# An antibody Fv against proteic killer suppression protein

The surface this Fv covers on proteic killer suppression protein, from Actinomycetes, is a long exposed loop flanked by a short helix and a pair of strands. The loop offers mostly small side chains and accessible backbone, while both flanks carry aspartates.

Target: MDVGYKDNKLEKLCTNQREMQRKRPDIQKKLRLRINALRAAETLGDLVADDPGGAWHDLHGKRAGTWAGELSGNWRLLVEPTPNALSAVDATVVDIEDYH

Starting Fv: VH: QVQLVQSGAEVKKPGASVKVSCKASGYTFTKYEIHWVRQAPGQGLEWMGYIYVKNGITNYHQNFKDRVTMTRDTSISTAYMELSRLRSDDTAVYYCARLLRTRTSPKGLDPWGQGTTVTVSS VL: DIVMSQSPSSLSASVGDRVTITCKSSQSVYFSRKNINFLAWYQQKPGKSPKLLIYWASNRASGVPDRFSGSGSGTDFTLTISSLQPEDFATYYCQQIYRGFTFGQGTKLEIK

Modelled complex:
């Protein structure tokens, strides 16, 4: 997919292996796997099928159209596909969120 | 020519199910989504959901999620929409349509099938 | 969900008139990374399927006459028919395809 980032700080964290290791060693391995899976997939539908470890899913209610991928038991990578369609080629990484 | 051809009109009683077929021709069926849109008499267009034909993954509008099933058979280039527990307000014309796109960006729904009239009456 | 509101709900016009129809979205449908407004326009004649007219707010679909044009960005969009023909009397729908697939309620264009 064509992967964008909400801001420069999030982009650096998700694309720079040293920054990822320095700031988020707790999720580094899974974050790298999720980002690599995002880049490798042609579409959102392919991502869901080809990265089962991510347990990718659309969120509910007012957060519908934001998709979550697993980083740990509690941490999730939040992504907005454009459009919110399984044929989407574009995704924007919007957050790394703690699911308490 | 790119074409979607739907099954014929249906008359159903409340509580029954209906399954509408949509046969694609003139393009690579597995490269696109098939969307389903309905239109009640004198009303606007209502998006119901789609199927990603390549792998059969679906996305349904919340209003239909518990009653609709969308499937496809890639060997005959045909998509299906089944609506269960029919009620009188399900009376509508049901359309299939392809989401036209470049490799990277969707455009809009093109073409549309001719529509299938479903009448639900007691 | 992104709500799409069309204006007017109906209008009467004569052959040769310039007609404009507006569509407003409750949220932006502009994708800045590709410079695309994910907004489509459809024409539906009585008893017929809808037909794609405009995609990405301003691009005419194949075989659509050049008297049809689309404009706007973000939340505010316009379909213009520069010189109305007898075959243009129909209902027109906008649709966003940015976050979901929401149609406007339609605008019925009638002969005066």
């Amino acid at each position: 997919m064509d992967v964008g980032y909400k801001d420069n700080k999030l982009e650096k964290l998700c694309t720079n292996q040293r920054e990822m290791q320095r700031k988020r060693p707790d999720i580094q391995k899974k974050l790298r796997l999720r980002i690599n899976a995002l880049r490798a997939a042609e579409t959102l539908g392919d991502l869901v099928a080809d990265d089962p470890g991510g347990a990718w899913h659309d969120l509910h209610g007012k957060r519908a159209g934001t998709w979550a991928g697993e980083l740990s038991g509690n941490w999730r990578l939040l992504v907005e596909p454009t459009p919110n369609a399984l044929s989407a080629v574009d995704a924007t990484v919007v957050d790394i969120e703690d699911y308490h | 020519q790119v074409q979607l051809v739907q099954s014929g009109a249906e008359v159903k009683k409340p509580g029954a199910s209906v399954k509408v077929s949509c046969k694609a021709s003139g393009y690579t069926f597995t490269k696109y989504e098939i969307h389903w849109v309905r239109q009640a008499p004198g009303q606007g267009l209502e998006w119901m959901g789609y199927i990603y034909v390549k792998n059969g993954i679906t996305n349904y509008h919340q209003n239909f999620k518990d009653r609709v099933t969308m499937t496809r058979d890639t060997s005959i280039s045909t998509a299906y929409m089944e609506l269960s527990r029919l009620r009188s307000d399900d009376t509508a014309v049901y359309y299939c349509a392809r989401l036209l796109r470049t490799r990277t960006s969707p455009k809009g729904l093109d073409p549309w099938g001719q529509g299938t009239t479903v009448t639900v009456s007691s | 969900d992104i709500v799409m509101s069309q204006s007017p709900s109906s209008l009467s016009a004569s052959v040769g008139d310039r007609v404009t129809i507006t569509c407003k979205s409750s949220q932006s449908v502009y994708f800045s990374r590709k410079n695309i407004n994910f907004l489509a326009w459809y024409q539906q004649k009585p008893g017929k399927s809808p037909k794609l007219l405009i995609y990405w707010a301003s691009n005419r679909a194949s075989g659509v006459p050049d008297r049809f044009s689309g404009s706007g960005s973000g939340t505010d969009f316009t379909l213009t028919i520069s010189s109305l023909q007898p075959e243009d009397f129909a209902t027109y729908y906008c649709q966003q395809i940015y976050r979901g697939f929401t149609f406007g309620q339609g605008t019925k264009l009638e002969i005066k």

All structures and binding outcomes here are computed, not measured. Binder residues are marked HC (heavy chain) or LC (light chain), and unmarked residues are the target's. Numbering is sequential along each chain, not an antibody scheme.

## Variant 1

HC Thr104→Ser/HC Pro106→Lys/LC Phe31→His replaces residues resting, respectively, on Val89, on Pro83, and on Thr82 and Asp90. The variant is predicted to be strongly affinity-lowering relative to the start. No reliable pose emerges, and the substitutions cannot be judged separately.

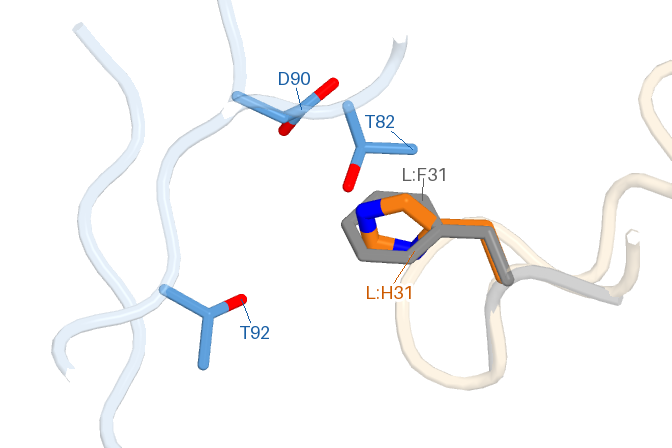
LC Phe31→His overlaid on the earlier pose, with the old side chain gray, the new one orange, and target Thr82, Asp90 and Thr92 blue. In every panel, a dashed line is a polar contact in that particular model; the description keeps to bonds found in a majority of the models.

## Variant 2

HC Glu33→Lys/HC Lys54→Pro/LC Phe31→Trp alters, in order, the hydrogen-bond partner of Ser87, the salt-bridge partner of Asp46, and the ring over Thr82 and Asp90. It appears to impair modelled binding severely. The pose is uncertain; lost polar pairings may contribute.

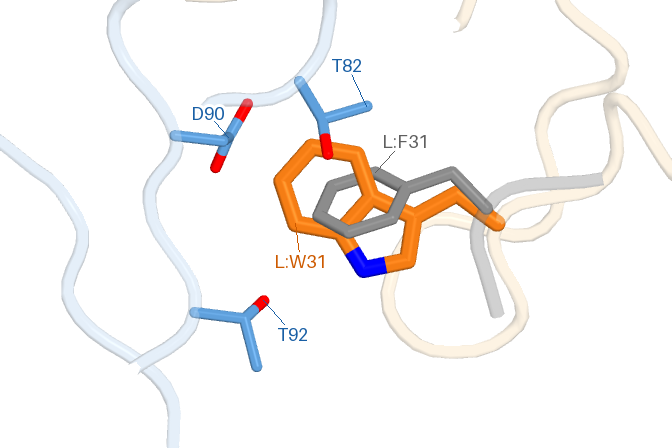
LC Phe31→Trp overlaid on the earlier pose, beside Thr82, Asp90 and Thr92.

## Variant 3

LC Phe38→Tyr adds a hydroxyl to a CDR-L1 ring lying against Thr82. For this binder it helps predicted binding, and the variant becomes the current lead. Tyrosine keeps Thr82 and also reaches Pro83, probably covering the loop more fully.

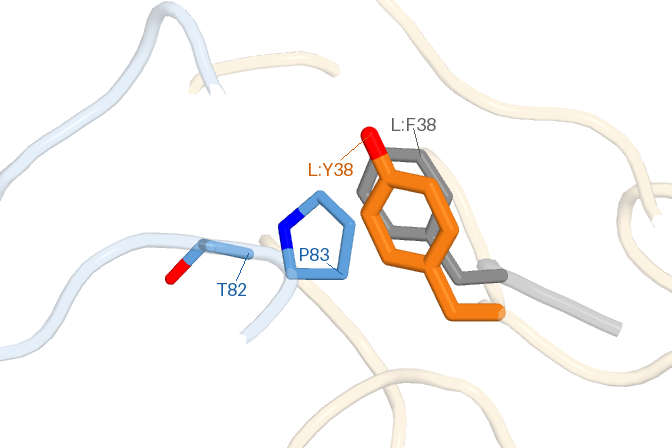
LC Phe38→Tyr with Thr82 and Pro83.

## Variant 4

LC Arg33→Gln replaces a CDR-L1 arginine that salt-bridges Asp90 and hydrogen-bonds to Thr92 and the backbone of Asp2 and Ala91. Predicted binding worsens. Only the Thr92 bond survives, presumably because glutamine lacks the charge and reach to tie these strands together.

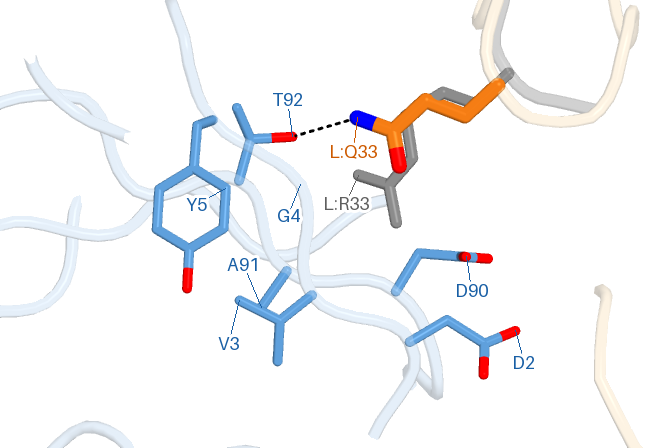
LC Arg33→Gln near Asp2, Asp90, Ala91 and Thr92.

## Variant 5

HC Tyr52→Leu/HC Ile57→Leu/HC Asn59→Val reworks CDR-H2. The tyrosine hydrogen-bonds to Thr43 and covers Gly45, Leu86 and Ser87, the isoleucine touches Val48 and Leu86, and the asparagine bonds to Asp58. This variant is expected to associate less readily than the current lead.

HC Leu52 retains only Leu86, HC Leu57 keeps both partners, and HC Val59 meets Trp67. Elsewhere, HC Gln62 gains His60 while contacts with Gly45, Gly65 and Ala85 lapse. Losing the tyrosine is a plausible cause, but is not isolated.

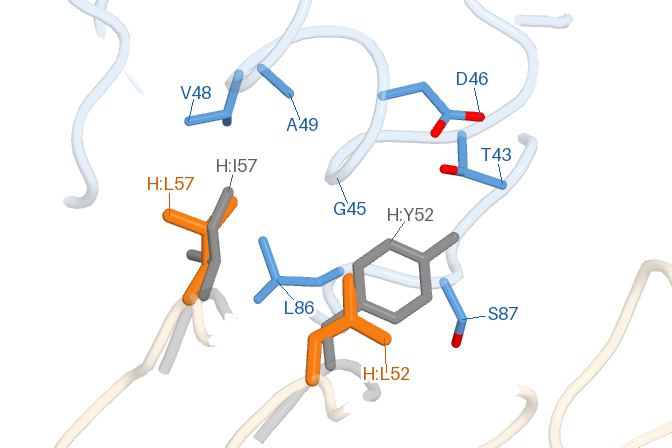
HC Tyr52→Leu/HC Ile57→Leu among Thr43, Gly45, Val48, Leu86 and Ser87.

## Variant 6

LC Arg33→Leu puts a hydrocarbon where arginine engages Asp2, Asp90, Ala91 and Thr92. The prediction classes it as sharply affinity-lowering, with no dependable pose. Leucine cannot make even the hydrogen bond glutamine keeps, which may explain the larger penalty.

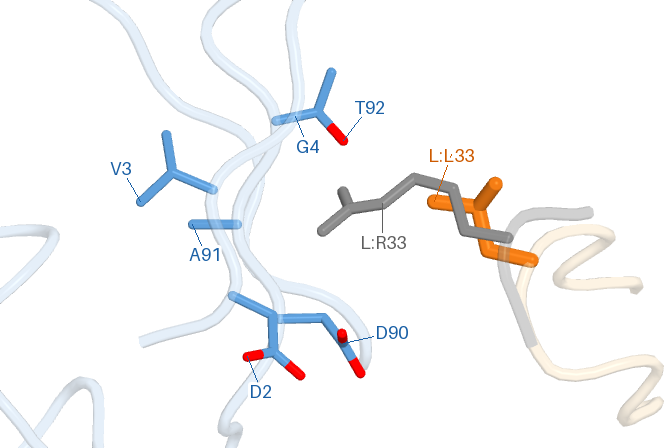
LC Arg33→Leu near Asp2, Asp90, Ala91 and Thr92.

## Variant 7

LC Phe101→Ile exchanges the CDR-L3 ring that touches Ala85. It appears to have little effect on computed binding and is not kept. Isoleucine finds no steady partner, while LC Arg33 gains a salt bridge to Asp2. The Ala85 contact seems dispensable.

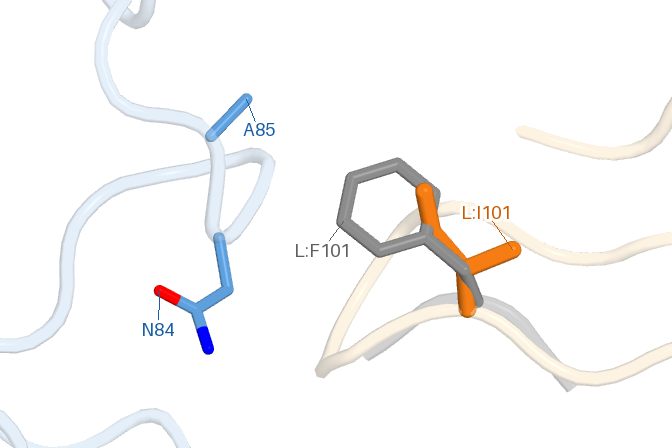
LC Phe101→Ile with Asn84 and Ala85.

## Variant 8

LC Tyr38→Val places a small branched residue where the ring meets Thr82 and Pro83. This greatly hinders predicted binding and leaves the pose unresolved. Valine is probably too short to reach a loop that both phenylalanine and tyrosine touch.

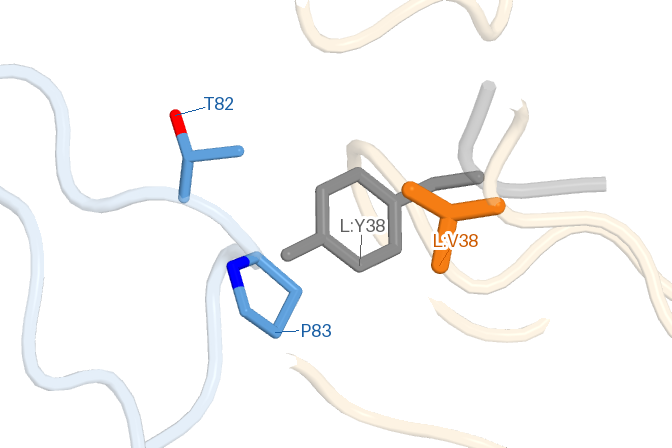
LC Tyr38→Val with Thr82 and Pro83.

## Variant 9

HC Asn55→Tyr replaces a CDR-H2 amide bonded to the Gly45 backbone. Predicted binding improves greatly, making this the current lead. The ring lies across Gly45, Asp46 and Ala49, where small residues probably let it approach the helix closely. HC Tyr52 gains a hydrogen bond to Asp46 and HC Pro106 reaches Ser87, although other packing on Ala85, Ser87 and Val89 is lost.

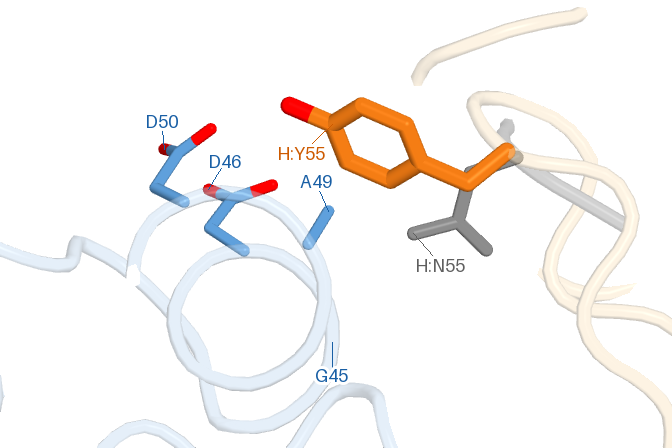
HC Asn55→Tyr beside Gly45, Asp46, Ala49 and Asp50.

## Variant 10

HC Glu33→Asp shortens the CDR-H1 carboxylate that rests against Ser87 and bonds to its side chain and backbone. The variant is predicted to associate far less readily than the current lead. Only the side-chain bond remains, suggesting that reach matters in this setting. HC Pro106 loses Ser87 and LC Tyr38 loses Pro83, despite gains elsewhere at Asp46, Ala85 and Val89.

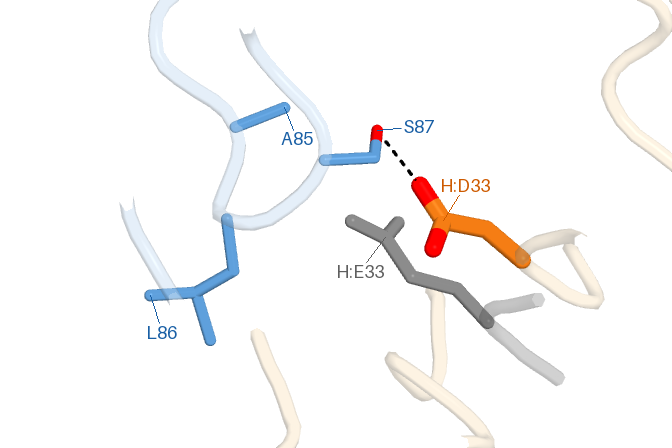
HC Glu33→Asp with Ala85, Leu86 and Ser87.

## Variant 11

HC Lys54→Asn/HC Thr104→Trp/HC Pro106→Lys changes the lysine paired with Asp46, a threonine grazing Val89 and Asp90, and the proline on Pro83 and Ser87. It is computed to be strongly affinity-lowering. Without a trustworthy pose, the missing charge and crowding in CDR-H3 are only possible explanations.

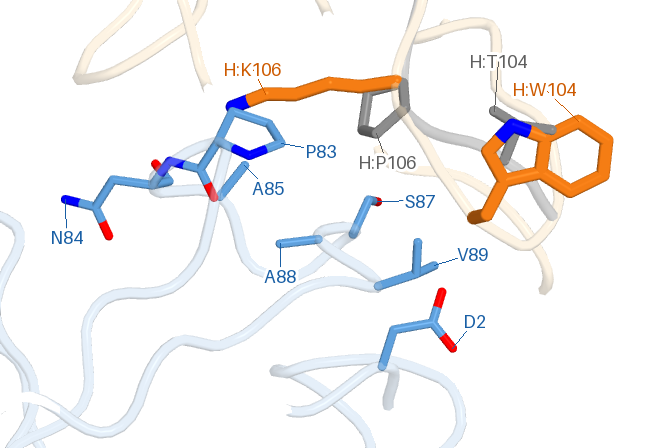
HC Pro106→Lys/HC Thr104→Trp overlaid on the earlier pose, near Pro83, Ser87 and Val89.

## Variant 12

HC Glu33→Asp/HC Tyr55→Asn/LC Ile97→Ser alters the glutamate holding Ser87, the ring on the helix, and an isoleucine skimming Pro83. It appears to impair modelled binding greatly.

HC Asp33 bonds to Leu86 and Ser87, HC Asn55 to Gly45, and LC Ser97 to Asn84, largely through target backbone. These bonds evidently do not compensate. Losing the ring probably contributes, given variant 9, as may the aspartate.

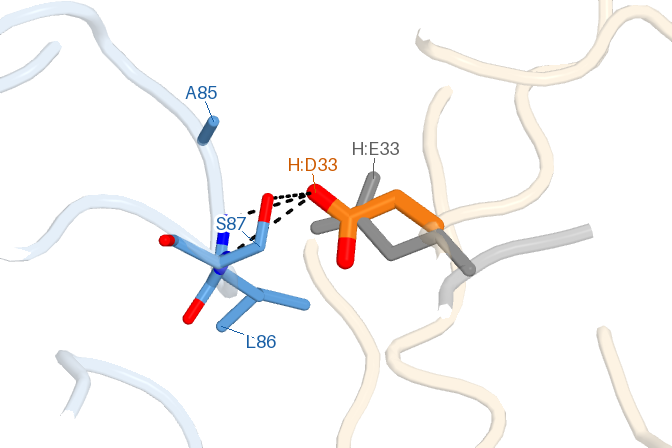
HC Glu33→Asp beside Ala85, Leu86 and Ser87.

## Variant 13

HC Glu33→Asp/HC Ile57→Leu/HC Pro106→Leu alters the same glutamate, an isoleucine on Leu86, and the proline on Pro83 and Ser87. The combination helps predicted binding, and all three substitutions enter the current lead.

HC Leu57 touches Val48 as well as Leu86, HC Leu106 keeps proline's partners, and HC Asp33 bonds only to the Ser87 side chain. LC Tyr38 loses Thr82. Since the aspartate alone is costly, one or both leucines probably offset it, perhaps through better packing.

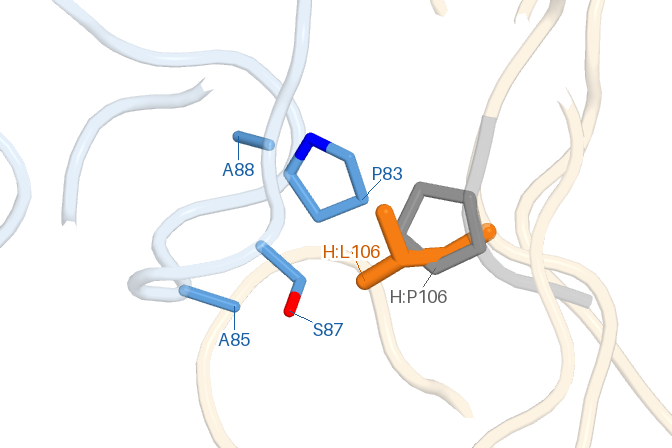
HC Pro106→Leu with Pro83, Ala85, Ser87 and Ala88.

## Variant 14

HC Ser105→Gln lengthens a CDR-H3 residue in glancing contact with Thr82, Pro83, Val89 and Asp90. Predicted binding holds, and the current lead stays. Glutamine hydrogen-bonds to Asp90 and LC Arg33 pairs with Asp2, but HC Arg101 loses its salt bridge to Glu42, so the changes may cancel.

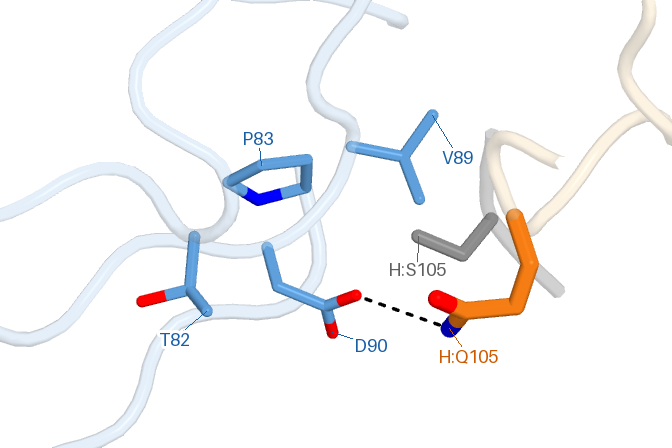
HC Ser105→Gln near Thr82, Pro83, Val89 and Asp90.

## Variant 15

LC Arg99→Ile removes a CDR-L3 charge that now only brushes Ala64, Gly65 and Asn84. The variant is expected to associate about as readily as the current lead and is not adopted. Isoleucine sits just as loosely, suggesting a peripheral position.

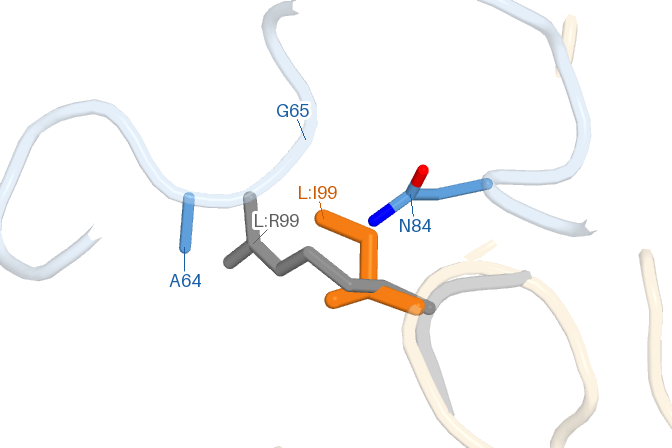
LC Arg99→Ile with Ala64, Gly65 and Asn84.

## Variant 16

HC Leu106→Asp introduces a charge where leucine lies on Pro83 and Ser87. It is predicted to be affinity-preserving, and leucine stays. Aspartate keeps Pro83 and hydrogen-bonds to Ser87, while HC Asp33 loses its own Ser87 bond. That exchange, with extra packing elsewhere along the loop, may explain the tolerance.

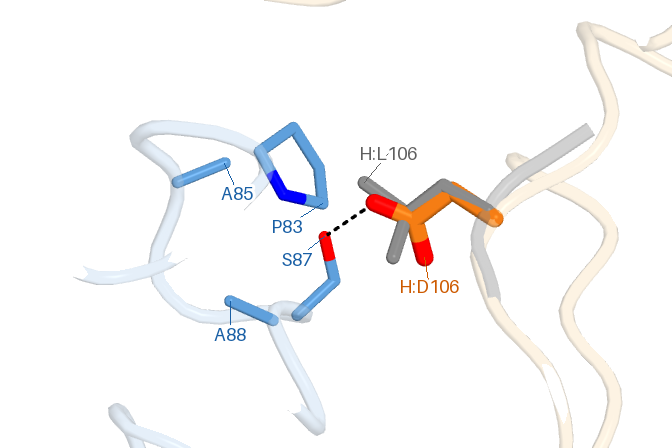
HC Leu106→Asp with Pro83, Ala85, Ser87 and Ala88.

## Variant 17

LC Ile97→Leu moves the branch of a CDR-L3 side chain that scarcely reaches Pro83. It appears to leave computed binding about the same and is not carried forward. The contact remains marginal, so the branching probably matters little.

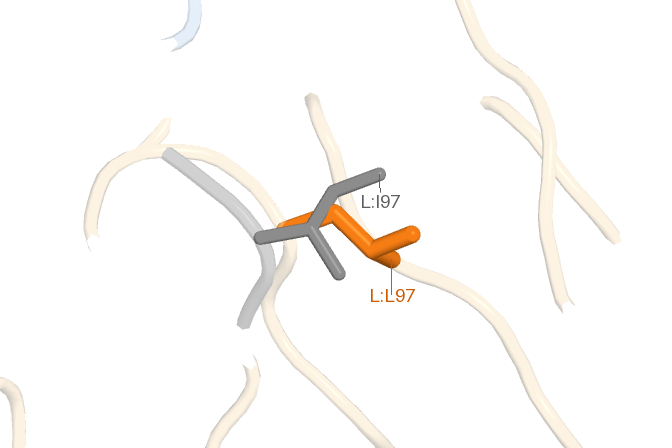
LC Ile97→Leu, with no target residue near enough to draw.

## Variant 18

HC Tyr50→Trp/HC Tyr55→Phe/LC Phe31→Gly changes three rings. The first touches Leu86 and bonds to its backbone, the second covers Asp46 and Ala49 and bonds to Asp50, and the third lies on Thr82 and Asp90. Predicted binding worsens sharply.

Both new HC rings keep the packing but lose the hydrogen bonds, and glycine only grazes Thr82. Despite some nearby gains, LC Arg33 loses its backbone bonds and LC Lys34 its Asp90 salt bridge. Missing hydroxyls and a loosened CDR-L1 could both contribute.

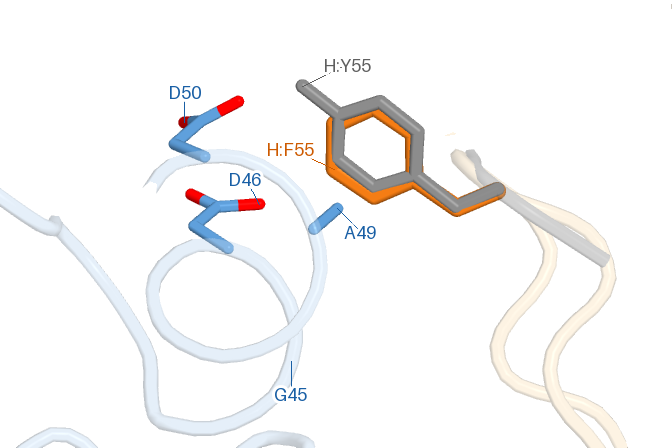
HC Tyr55→Phe beside Gly45, Asp46, Ala49 and Asp50.

## What this target wants from a binder

Variant 13 is the best design, predicted to bind far better than the start. It carries HC Glu33→Asp/HC Asn55→Tyr/HC Ile57→Leu/HC Pro106→Leu/LC Phe38→Tyr.

Final Fv: VH: QVQLVQSGAEVKKPGASVKVSCKASGYTFTKYDIHWVRQAPGQGLEWMGYIYVKYGLTNYHQNFKDRVTMTRDTSISTAYMELSRLRSDDTAVYYCARLLRTRTSLKGLDPWGQGTTVTVSS VL: DIVMSQSPSSLSASVGDRVTITCKSSQSVYFSRKNINYLAWYQQKPGKSPKLLIYWASNRASGVPDRFSGSGSGTDFTLTISSLQPEDFATYYCQQIYRGFTFGQGTKLEIK

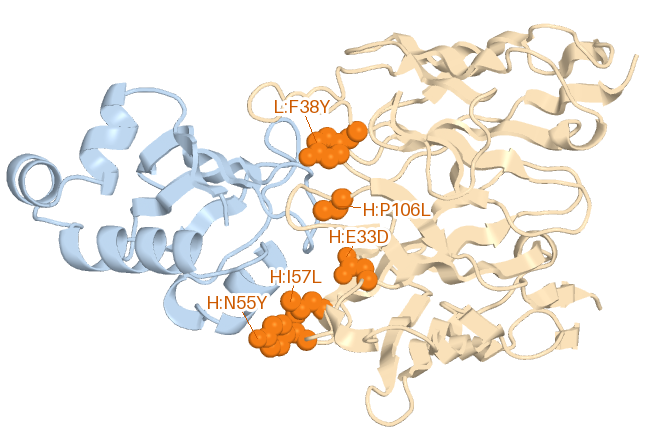
The final complex, target pale blue and binder pale orange, with side chains that differ from the start as orange spheres.

On the helix, the predictions favor tyrosine at HC 55, alongside HC Tyr52 and the salt bridge from HC Lys54 to Asp46. On the strands, they favor arginine at LC 33, with LC Lys34 and LC Phe31 also meeting Asp90. Along the loop, they favor tyrosine at LC 38 near Pro83, while HC Tyr50 and an aliphatic HC 57 hold Leu86 and a carboxylate at HC 33 faces Ser87. The roles of HC 50, 52, 54 and 57 and LC 31 and 34 are inferred without single substitutions.

HC 105 and 106 and LC 97, 99 and 101 tolerate the single substitutions tried. The predictions argue against uncharged replacements for LC Arg33, shrinking the rings at LC 38 or HC 55, and shortening HC Glu33 without accompanying changes such as the leucines at HC 57 and 106.